# Fitting a helical minibinder to MGME1

A surface that mixes charged and oily side chains poses a problem of compromise: a partner must cover the hydrocarbon without leaving charges cut off from both water and a countercharge. The site considered here, on the human mitochondrial exonuclease MGME1 (UniProt Q9BQP7), sets lysines and arginines among phenylalanines. All structures and outcomes below are computed, and none rests on a binding experiment.

Target sequence: VPQNWFPIFNPERSDKPNASDPSVPLKIPLQRNVIPSVTRVLQQTMTKQQVFLLERWKQRMILELGEDGFKEYTSNVFLQGKRFHEALESILSPQETLKERDENLLKSGYIESVQHILKDVSGVRALESAVQHETLNYIGLLDCVAEYQGKLCVIDWKTSEKPKPFIQSTFDNPLQVVAYMGAMNHDTNYSFQVQCGLIVVAYKDGSPAHPHFMDAELCSQYWTKWLLRLEEYTEKKKNQ

Starting binder, 103 residues: SERIKRLEELAKEILRLVEELRKITDDPYVLYLLDIAELLAEFALDAAKRGDLEEAEELLKWAIEYLEEAVEIVKKLGVSPEIIERLERVLEEAKRTLEELRK

Here is the predicted structure of the unmutated complex.
């Protein structure tokens, strides 16, 4: 049980659609500061076992691809993830003109993979938007807030070239979602709250993406785990 | 013991290099490499303090490998040659120190 408990939901905020909501999704700029991001907290609180599993995977990949091939592979994975998120932001923006800005950005297996999910997404409220939890002192950049099958969700898009090869990466995805959710629900830049989450795992070959829906109760359970990770990070950095 | 102290000093030097590199780039992949190197060096420091010297040495070897890749990428991004040359020298000395300790 974390020593610095804070609620994930804000009872003073509505999660219902509002006719006065802006017609353009929010995009709060991310500002550099000294407080940690969600992803840094999660990466810096990996267990030693998780790090050893990462190293075993790395060595197997180096055996298969060679050292230079592995470096190129991992760099390309990061690039493809970036392009995937840029494409989704473009697709989901209602104000985006059809300037042929990057037709190749929209032509990827990952985009094909999520098409069936996108048909169920509507009411986009935020895209690539910064969140800050001023009380708990962390920041993040959430991917999307929108309705999925009628439920307003923090949606996190993930690329995967291999179906869940490591169990720990699966564990951290829900923590990332609830960390963004908790920050947004108490961030003065937002006038509404979100109680549900959605993790969408897309595949390079275009295979149908896997959605993982998180209702409010599940989000609350993962929120407790996120608070423990944040507490661990804070204690670790005090001793440095 | 003397060996423990040298491993602790090496881990701390690696952490200092991570901080220097973090200040000169915003490249997301480099930052990922630095985060892993930082974690490995912190685990190595803990292992050295417990006297788990083989574990500390292995963790430091991995941390150095991540740092090497980070420096290579930063070099290609066009950072000042003087900064890169200094970073490469410090990293080569760290590698030599680790090799001596593993004997």
């Amino acid at each position: 049980v974390p020593q610095n408990w804070f609620p994930i939901f804000n009872p003073e905020r509505s999660d219902k659609p509002n006719a006065s909501d802006p017609s353009v999704p929010l995009k709060i700029p991310l500002q550099r500061n000294v407080i940690p991001s969600v992803t840094r907290v999660l990466q810096q609180t990996m267990t030693k076992q998780q790090v050893f599993l990462l190293e075993r995977w790395k060595q197997r990949m180096i055996l298969e691809l060679g050292e230079d091939g592995f470096k190129e592979y991992t760099s390309n994975v990061f690039l493809q993830g970036k392009r995937f998120h840029e494409a989704l932001e473009s697709i989901l923006s209602p104000q985006e003109t059809l300037k042929e800005r990057d037709e190749n950005l929209l032509k990827s297996g990952y985009i094909e993979s999520v098409q069936h999910i996108l048909k169920d997404v509507s009411g986009v409220r935020a895209l690539e938007s910064a969140v800050q939890h001023e009380t708990l002192n962390y920041i993040g950049l959430l991917d999307c807030v929108a309705e999925y099958q009628g439920k307003l969700c923090v949606i996190d898009w993930k690329t995967s070239e291999k179906p869940k090869p490591f169990i720990q990466s699966t564990f951290d995805n829900p923590l990332q979602v609830v960390a963004y959710m908790g920050a947004m629900n108490h961030d003065t830049n937002y006038s509404f709250q979100v109680q549900c989450g959605l993790i969408v795992v897309a595949y390079k070959d275009g295979s149908p993406a896997h959605p993982h829906f998180m209702d409010a109760e599940l989000c609350s359970q993962y929120w407790t785990k996120w608070l423990l990770r944040l507490e661990e990070y804070t204690e670790k950095k005090k001793n440095q | 013991s003397e060996r423990i102290k040298r491993l602790e000093e090496l881990a701390k030097e690696i952490l200092r290099l991570v901080e220097e590199l973090r200040k000169i780039t915003d490249d997301p992949y480099v930052l990922y490499l630095l985060d892993i190197a930082e974690l490995l060096a912190e685990f190595a420091l803990d292992a050295a303090k417990r006297g788990d010297l083989e574990e500390a040495e292995e963790l430091l070897k991995w941390a150095i490998e991540y740092l090497e890749e980070a420096v290579e990428i930063v070099k290609k991004l066009g950072v000042s040659p003087e900064i890169i040359e200094r970073l490469e020298r410090v990293l080569e000395e760290a590698k030599r120190t680790l090799e001596e300790l593993r004997k």

The binder meets the target mainly through its second and third helices. Every mutation is in the binder, and each candidate is built from, and compared with, the best design so far.

## 1. Positions 36 and 47

The first candidate has methionine in place of Ile36 and glutamate in place of Ala47, both in helix 2. Ile36 only grazes the target's Met46 and Leu54, and Ala47 has no lasting partner.

The pair is predicted to be slightly advantageous and is kept. Met36 rests against target Gln43 and Leu54, and Glu47 forms a salt bridge with target Lys48, although binder Leu39 and Leu40 lose target Val51. Either methionine's flexible reach or the added charge pair could explain the gain.

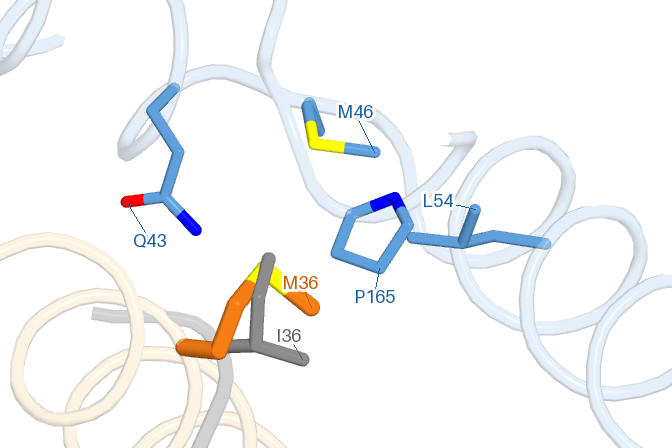
Methionine (orange) in place of Ile36 (gray), with target Gln43, Met46, Leu54 and Pro165 in blue. The close-ups each come from a single predicted structure, whose polar contacts are dashed; the description keeps to bonds found in a majority of the models.

## 2. Positions 55 and 62

Helix 3 receives methionine in place of Glu55 and isoleucine in place of Trp62. The glutamate pairs with target Lys48 and touches Phe52, while the tryptophan lies against the target's Phe52 and Glu55.

These mutations are predicted to be damaging and are dropped. Met55 still meets target Phe52 but cannot form the salt bridge, and Ile62 merely brushes target Glu55. The lost charge, the lost aromatic surface or both may be responsible.

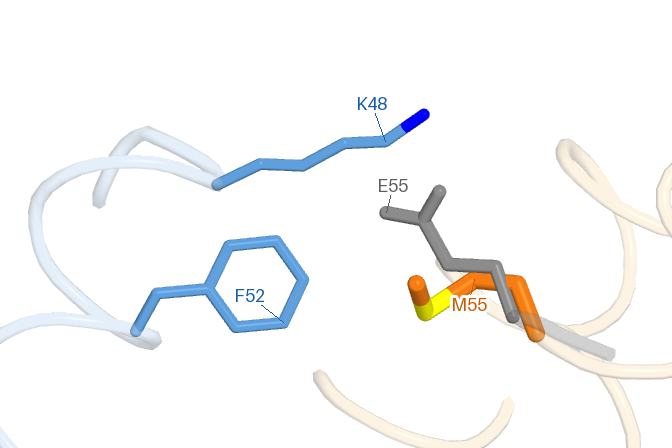
Methionine in place of binder Glu55, beside target Lys48 and Phe52.

## 3. Positions 47 and 69

Alanine returns in place of Glu47, the partner of target Lys48. Helix 3 takes tyrosine in place of Glu69, which leans on target Lys71.

The prediction is slightly advantageous, so both carry forward. Position 47 gives up its salt bridge, Tyr69 keeps the lysine contact, and binder Glu65 gains a bridge to target Lys58. A ring may cover lysine's hydrocarbon stem better, though its effect is not isolated.

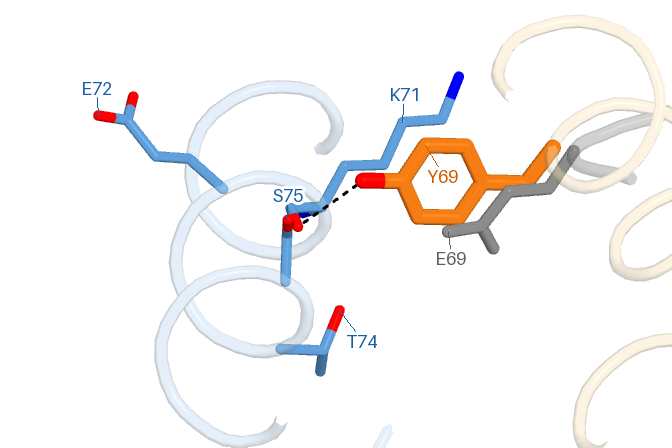
Tyrosine in place of Glu69, near target Lys71, Glu72, Thr74 and Ser75.

## 4. Positions 35 and 69

This candidate puts glutamate in place of both Asp35 and Tyr69. Asp35, in helix 2, bridges to target Arg40 and makes backbone hydrogen bonds with target Gln43 and Gln44. Tyr69 touches target Lys71.

The combination is predicted to be damaging, with some doubt, and is set aside. Glu35 retains the salt bridge and Glu69 the lysine contact, but binder Glu65 parts from target Lys58. Removing the ring may contribute, but the contacts give no clear cause.

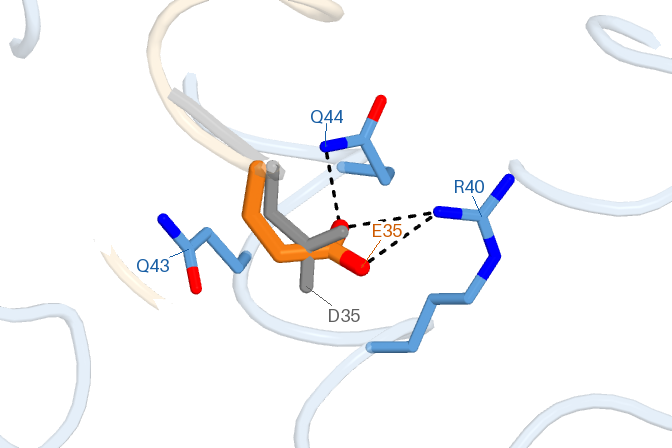
Glutamate in place of Asp35, with target Arg40, Gln43 and Gln44.

## 5. Positions 42 and 69

Aspartate in place of Glu42 accompanies glutamate in place of Tyr69, the neighbor of target Lys71. From helix 2, Glu42 bridges to the target's Lys236 and Lys237 and hydrogen-bonds to its Gln240.

Both are predicted to be tolerated, without benefit, and neither is kept. Asp42 preserves all three interactions, and Glu69 still meets the lysine. Charge may matter more than length at position 42.

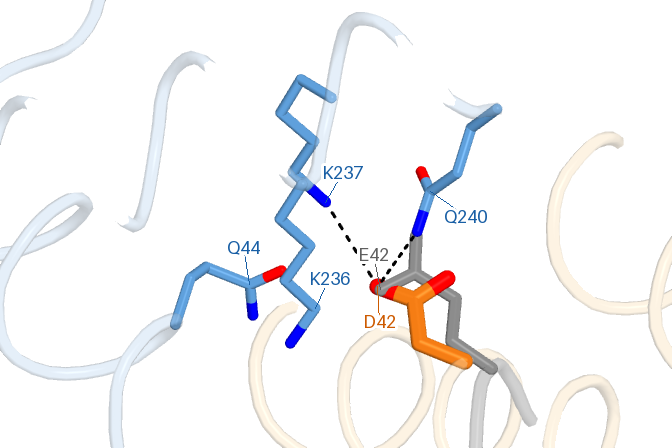
Aspartate in place of Glu42, among target Gln44, Lys236, Lys237 and Gln240.

## 6. Positions 69 and 73

Glutamate in place of Tyr69 now comes with methionine in place of Ile73, a turn further along helix 3. The tyrosine contacts target Lys71, whereas the isoleucine has no regular partner.

The predicted effect is neutral, leaving the best design so far unchanged. Glu69 stays against the lysine and Met73 only skims target Ser75, probably too lightly to matter.

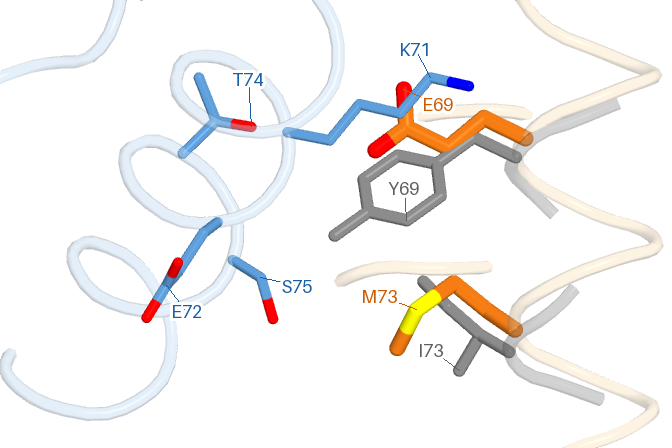
Glutamate in place of Tyr69 and methionine in place of Ile73, near target Lys71, Glu72, Thr74 and Ser75.

## 7. Positions 69 and 73 again

Here the mutations are tryptophan in place of Tyr69, which lies on target Lys71, and glutamate in place of the unengaged Ile73.

This candidate is predicted to be advantageous and becomes the best design so far. Trp69 spans target Phe70, Lys71 and Thr74, while Glu73 finds no partner. Binder Tyr29 moves its hydrogen bond from target Thr74 to the backbone of Lys71. The broad indole ring is a plausible cause, although the two mutations are not separated.

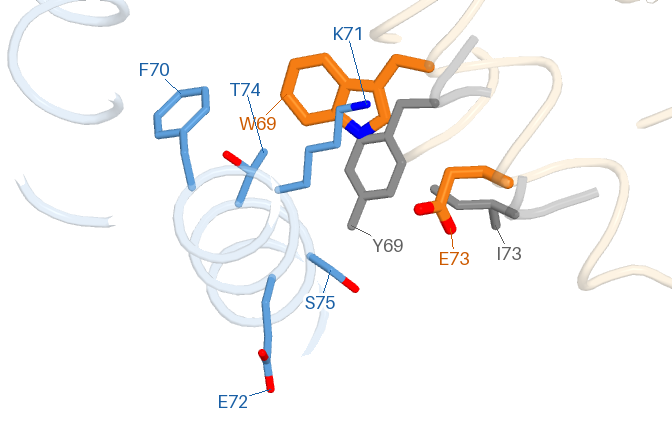
Tryptophan in place of Tyr69 and glutamate in place of Ile73, with target Phe70, Lys71, Glu72, Thr74 and Ser75.

## 8. Positions 43 and 58

Helix 2 takes tryptophan in place of Phe43, which sits against target Thr47, Lys48 and Val51. Helix 3 takes glutamine in place of Glu58, which has no stable contact.

The changes are predicted to be tolerated but bring no gain and are not adopted. Trp43 meets the same residues and Gln58 none, suggesting that the larger ring finds little more to cover.

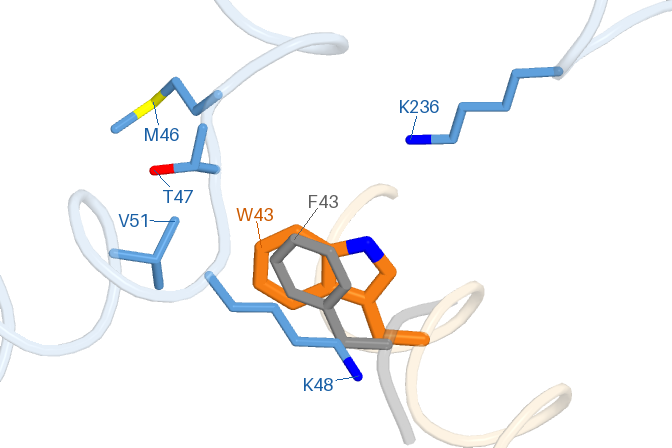
Tryptophan in place of Phe43, beside target Met46, Thr47, Lys48, Val51 and Lys236.

## 9. Positions 42, 62, 66 and 72

This candidate has histidine in place of both Glu42 and Trp62, lysine in place of Tyr66, and tyrosine in place of Glu72. Glu42 engages target Lys236, Lys237 and Gln240. In helix 3, Trp62 covers target Phe52 and Glu55, Tyr66 hydrogen-bonds to that same glutamate, and Glu72 pairs with target Lys71.

The set is predicted to be severely damaging and is discarded. The binder can no longer be placed reliably on the target, so its new contacts are unknown. Removing salt bridges and aromatic contacts together presumably costs too much, but no single mutation can be blamed.

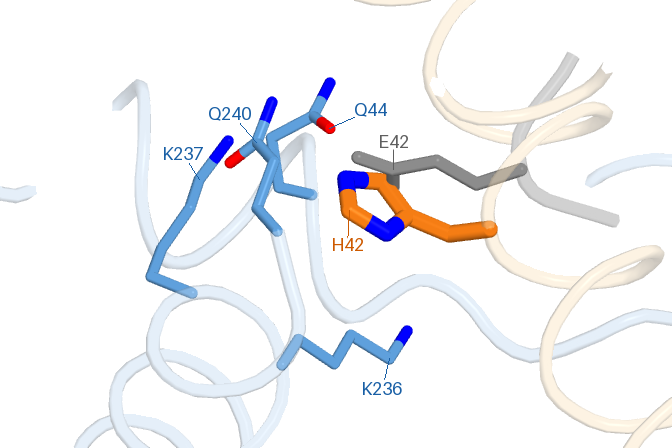
Histidine in place of Glu42, with target Gln44, Lys236, Lys237 and Gln240.

## 10. Positions 58 and 73

Glutamine stands in place of both Glu58 and Glu73, helix 3 residues without persistent target contacts.

Predicted binding is essentially unchanged, and the glutamates stay. Neither glutamine engages the target, so these charges appear dispensable. This also points to Trp69 as the source of the gain in candidate 7.

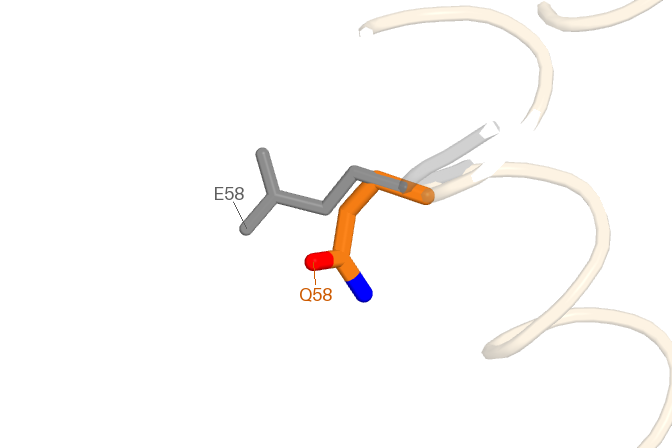
Glutamine in place of Glu58, with no target residue near enough to show.

## 11. Positions 58 and 66

Glutamine in place of the unpartnered Glu58 is joined by phenylalanine in place of Tyr66, which hydrogen-bonds to target Glu55.

The result is predicted to be damaging, and the candidate is rejected. Lacking a hydroxyl, Phe66 makes only glancing contact with target Glu55 and Lys58. Because Gln58 is tolerated in candidates 8 and 10, the missing hydrogen bond is the likely cause.

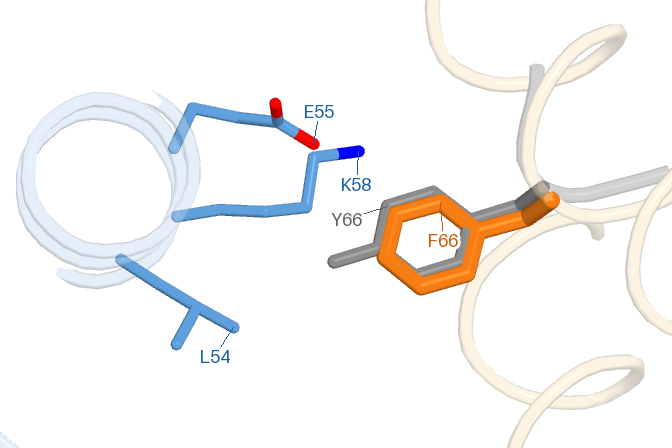
Phenylalanine in place of Tyr66, near target Leu54, Glu55 and Lys58.

## 12. Positions 32, 35 and 58

The mutations are glutamine in place of both Tyr32 and Glu58, and glutamate in place of Asp35. Tyr32, in helix 2, rests on target Phe78, Asp35 engages target Arg40, Gln43 and Gln44, and Glu58 is free.

Together they are predicted to be tolerated, with no advantage, and none is retained. Gln32 meets target Phe166 instead, as do binder Tyr29 and Leu33. Glu35 keeps the salt bridge, while binder Met36 loses target Leu54. Gains and losses may cancel.

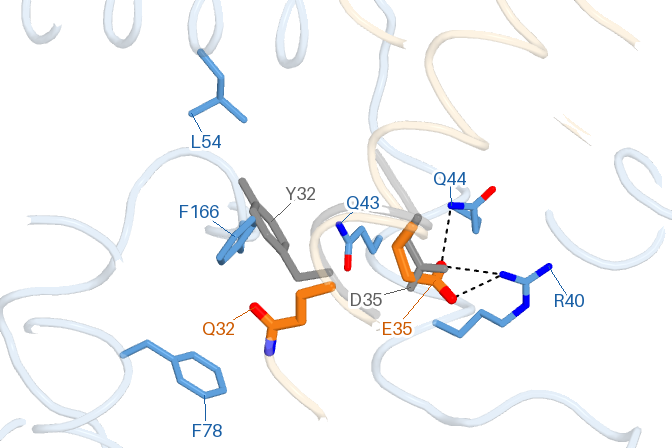
Glutamate in place of Asp35 and glutamine in place of Tyr32, with target Arg40, Gln43, Gln44, Leu54, Phe78 and Phe166.

## 13. Positions 32, 58, 83, 90 and 97

Methionine in place of Tyr32 comes with glutamine in place of Glu58 and, in helix 4, glutamate in place of both Ile83 and Val90 and lysine in place of Thr97. Only Tyr32 consistently touches the target, at Phe78.

The group is predicted to be slightly advantageous, and all five are kept. Met32 reaches both target Phe78 and Phe166, while the other four remain unengaged. A pliable thioether may suit the two rings, but indirect effects of the other mutations cannot be excluded.

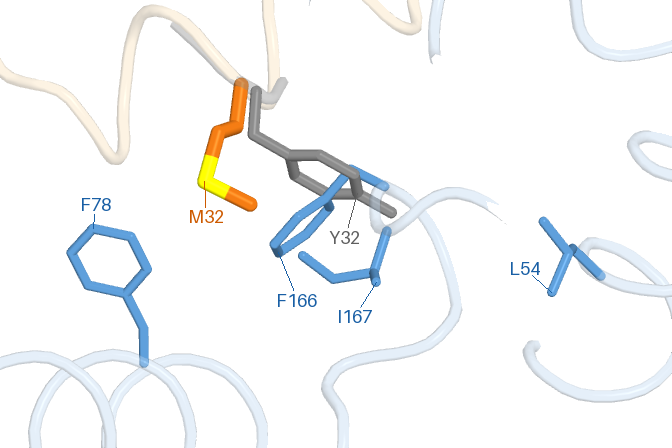
Methionine in place of Tyr32, among target Leu54, Phe78, Phe166 and Ile167.

## 14. Positions 32 and 33

Helix 2 receives lysine in place of Met32 and phenylalanine in place of Leu33. Both old residues touch target Phe166, and Met32 also meets target Phe78.

The pair is predicted to be tolerated, without improvement, and is not kept. Lys32 holds on to Phe78, probably through its hydrocarbon stem, while Phe33 has no steady partner. The contacts do not explain why losing Phe166 costs so little.

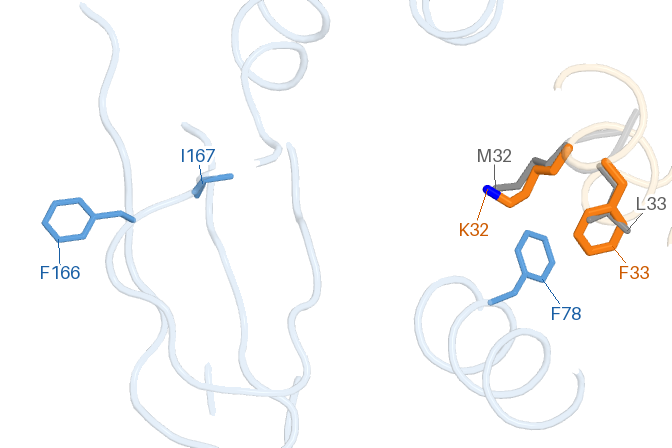
Lysine in place of Met32 and phenylalanine in place of Leu33, near target Phe78, Phe166 and Ile167.

## What the site asks of a binder

Candidate 13 is the best overall, carrying Met32, Met36, Gln58, Trp69, Glu73, Glu83, Glu90 and Lys97. Relative to the start, these mutations are together predicted to be highly advantageous, and the interface is modelled with confidence.

Final binder: SERIKRLEELAKEILRLVEELRKITDDPYVLMLLDMAELLAEFALDAAKRGDLEEAEQLLKWAIEYLEWAVEEVKKLGVSPEEIERLERELEEAKRKLEELRK

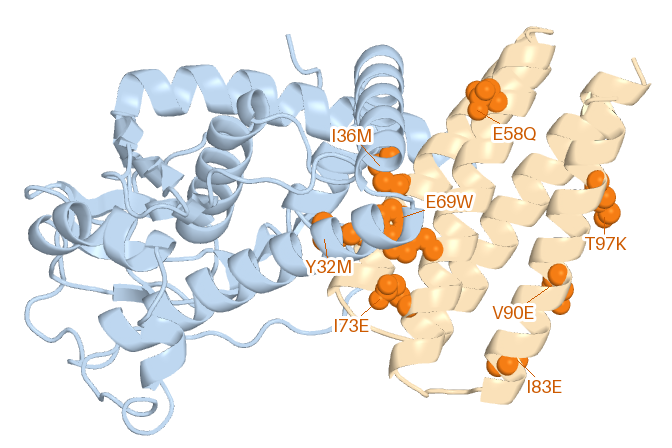
The final complex, with the target pale blue, the binder pale orange and side chains that differ from the start as orange spheres.

The predictions favor acidic binder residues opposite the target's positive charges: Asp35 and Glu38 at Arg40, glutamate or aspartate at position 42 by Lys236 and Lys237, and Glu55 at Lys48.

They also favor broad rings on the binder, with Trp69 over target Phe70, Lys71 and Thr74, and Trp62 on target Phe52. Binder Tyr66 appears to need its hydroxyl for target Glu55. Flexible methionines at positions 32 and 36 accompany small gains, and binder Tyr29, Leu39, Leu40 and Phe43 supply further packing, though only the last was varied.

Enlarging Phe43 or neutralizing positions 58 and 73 offers little predicted benefit. The changes to avoid are removing the Tyr66 hydroxyl and stripping interface acids and aromatic rings together.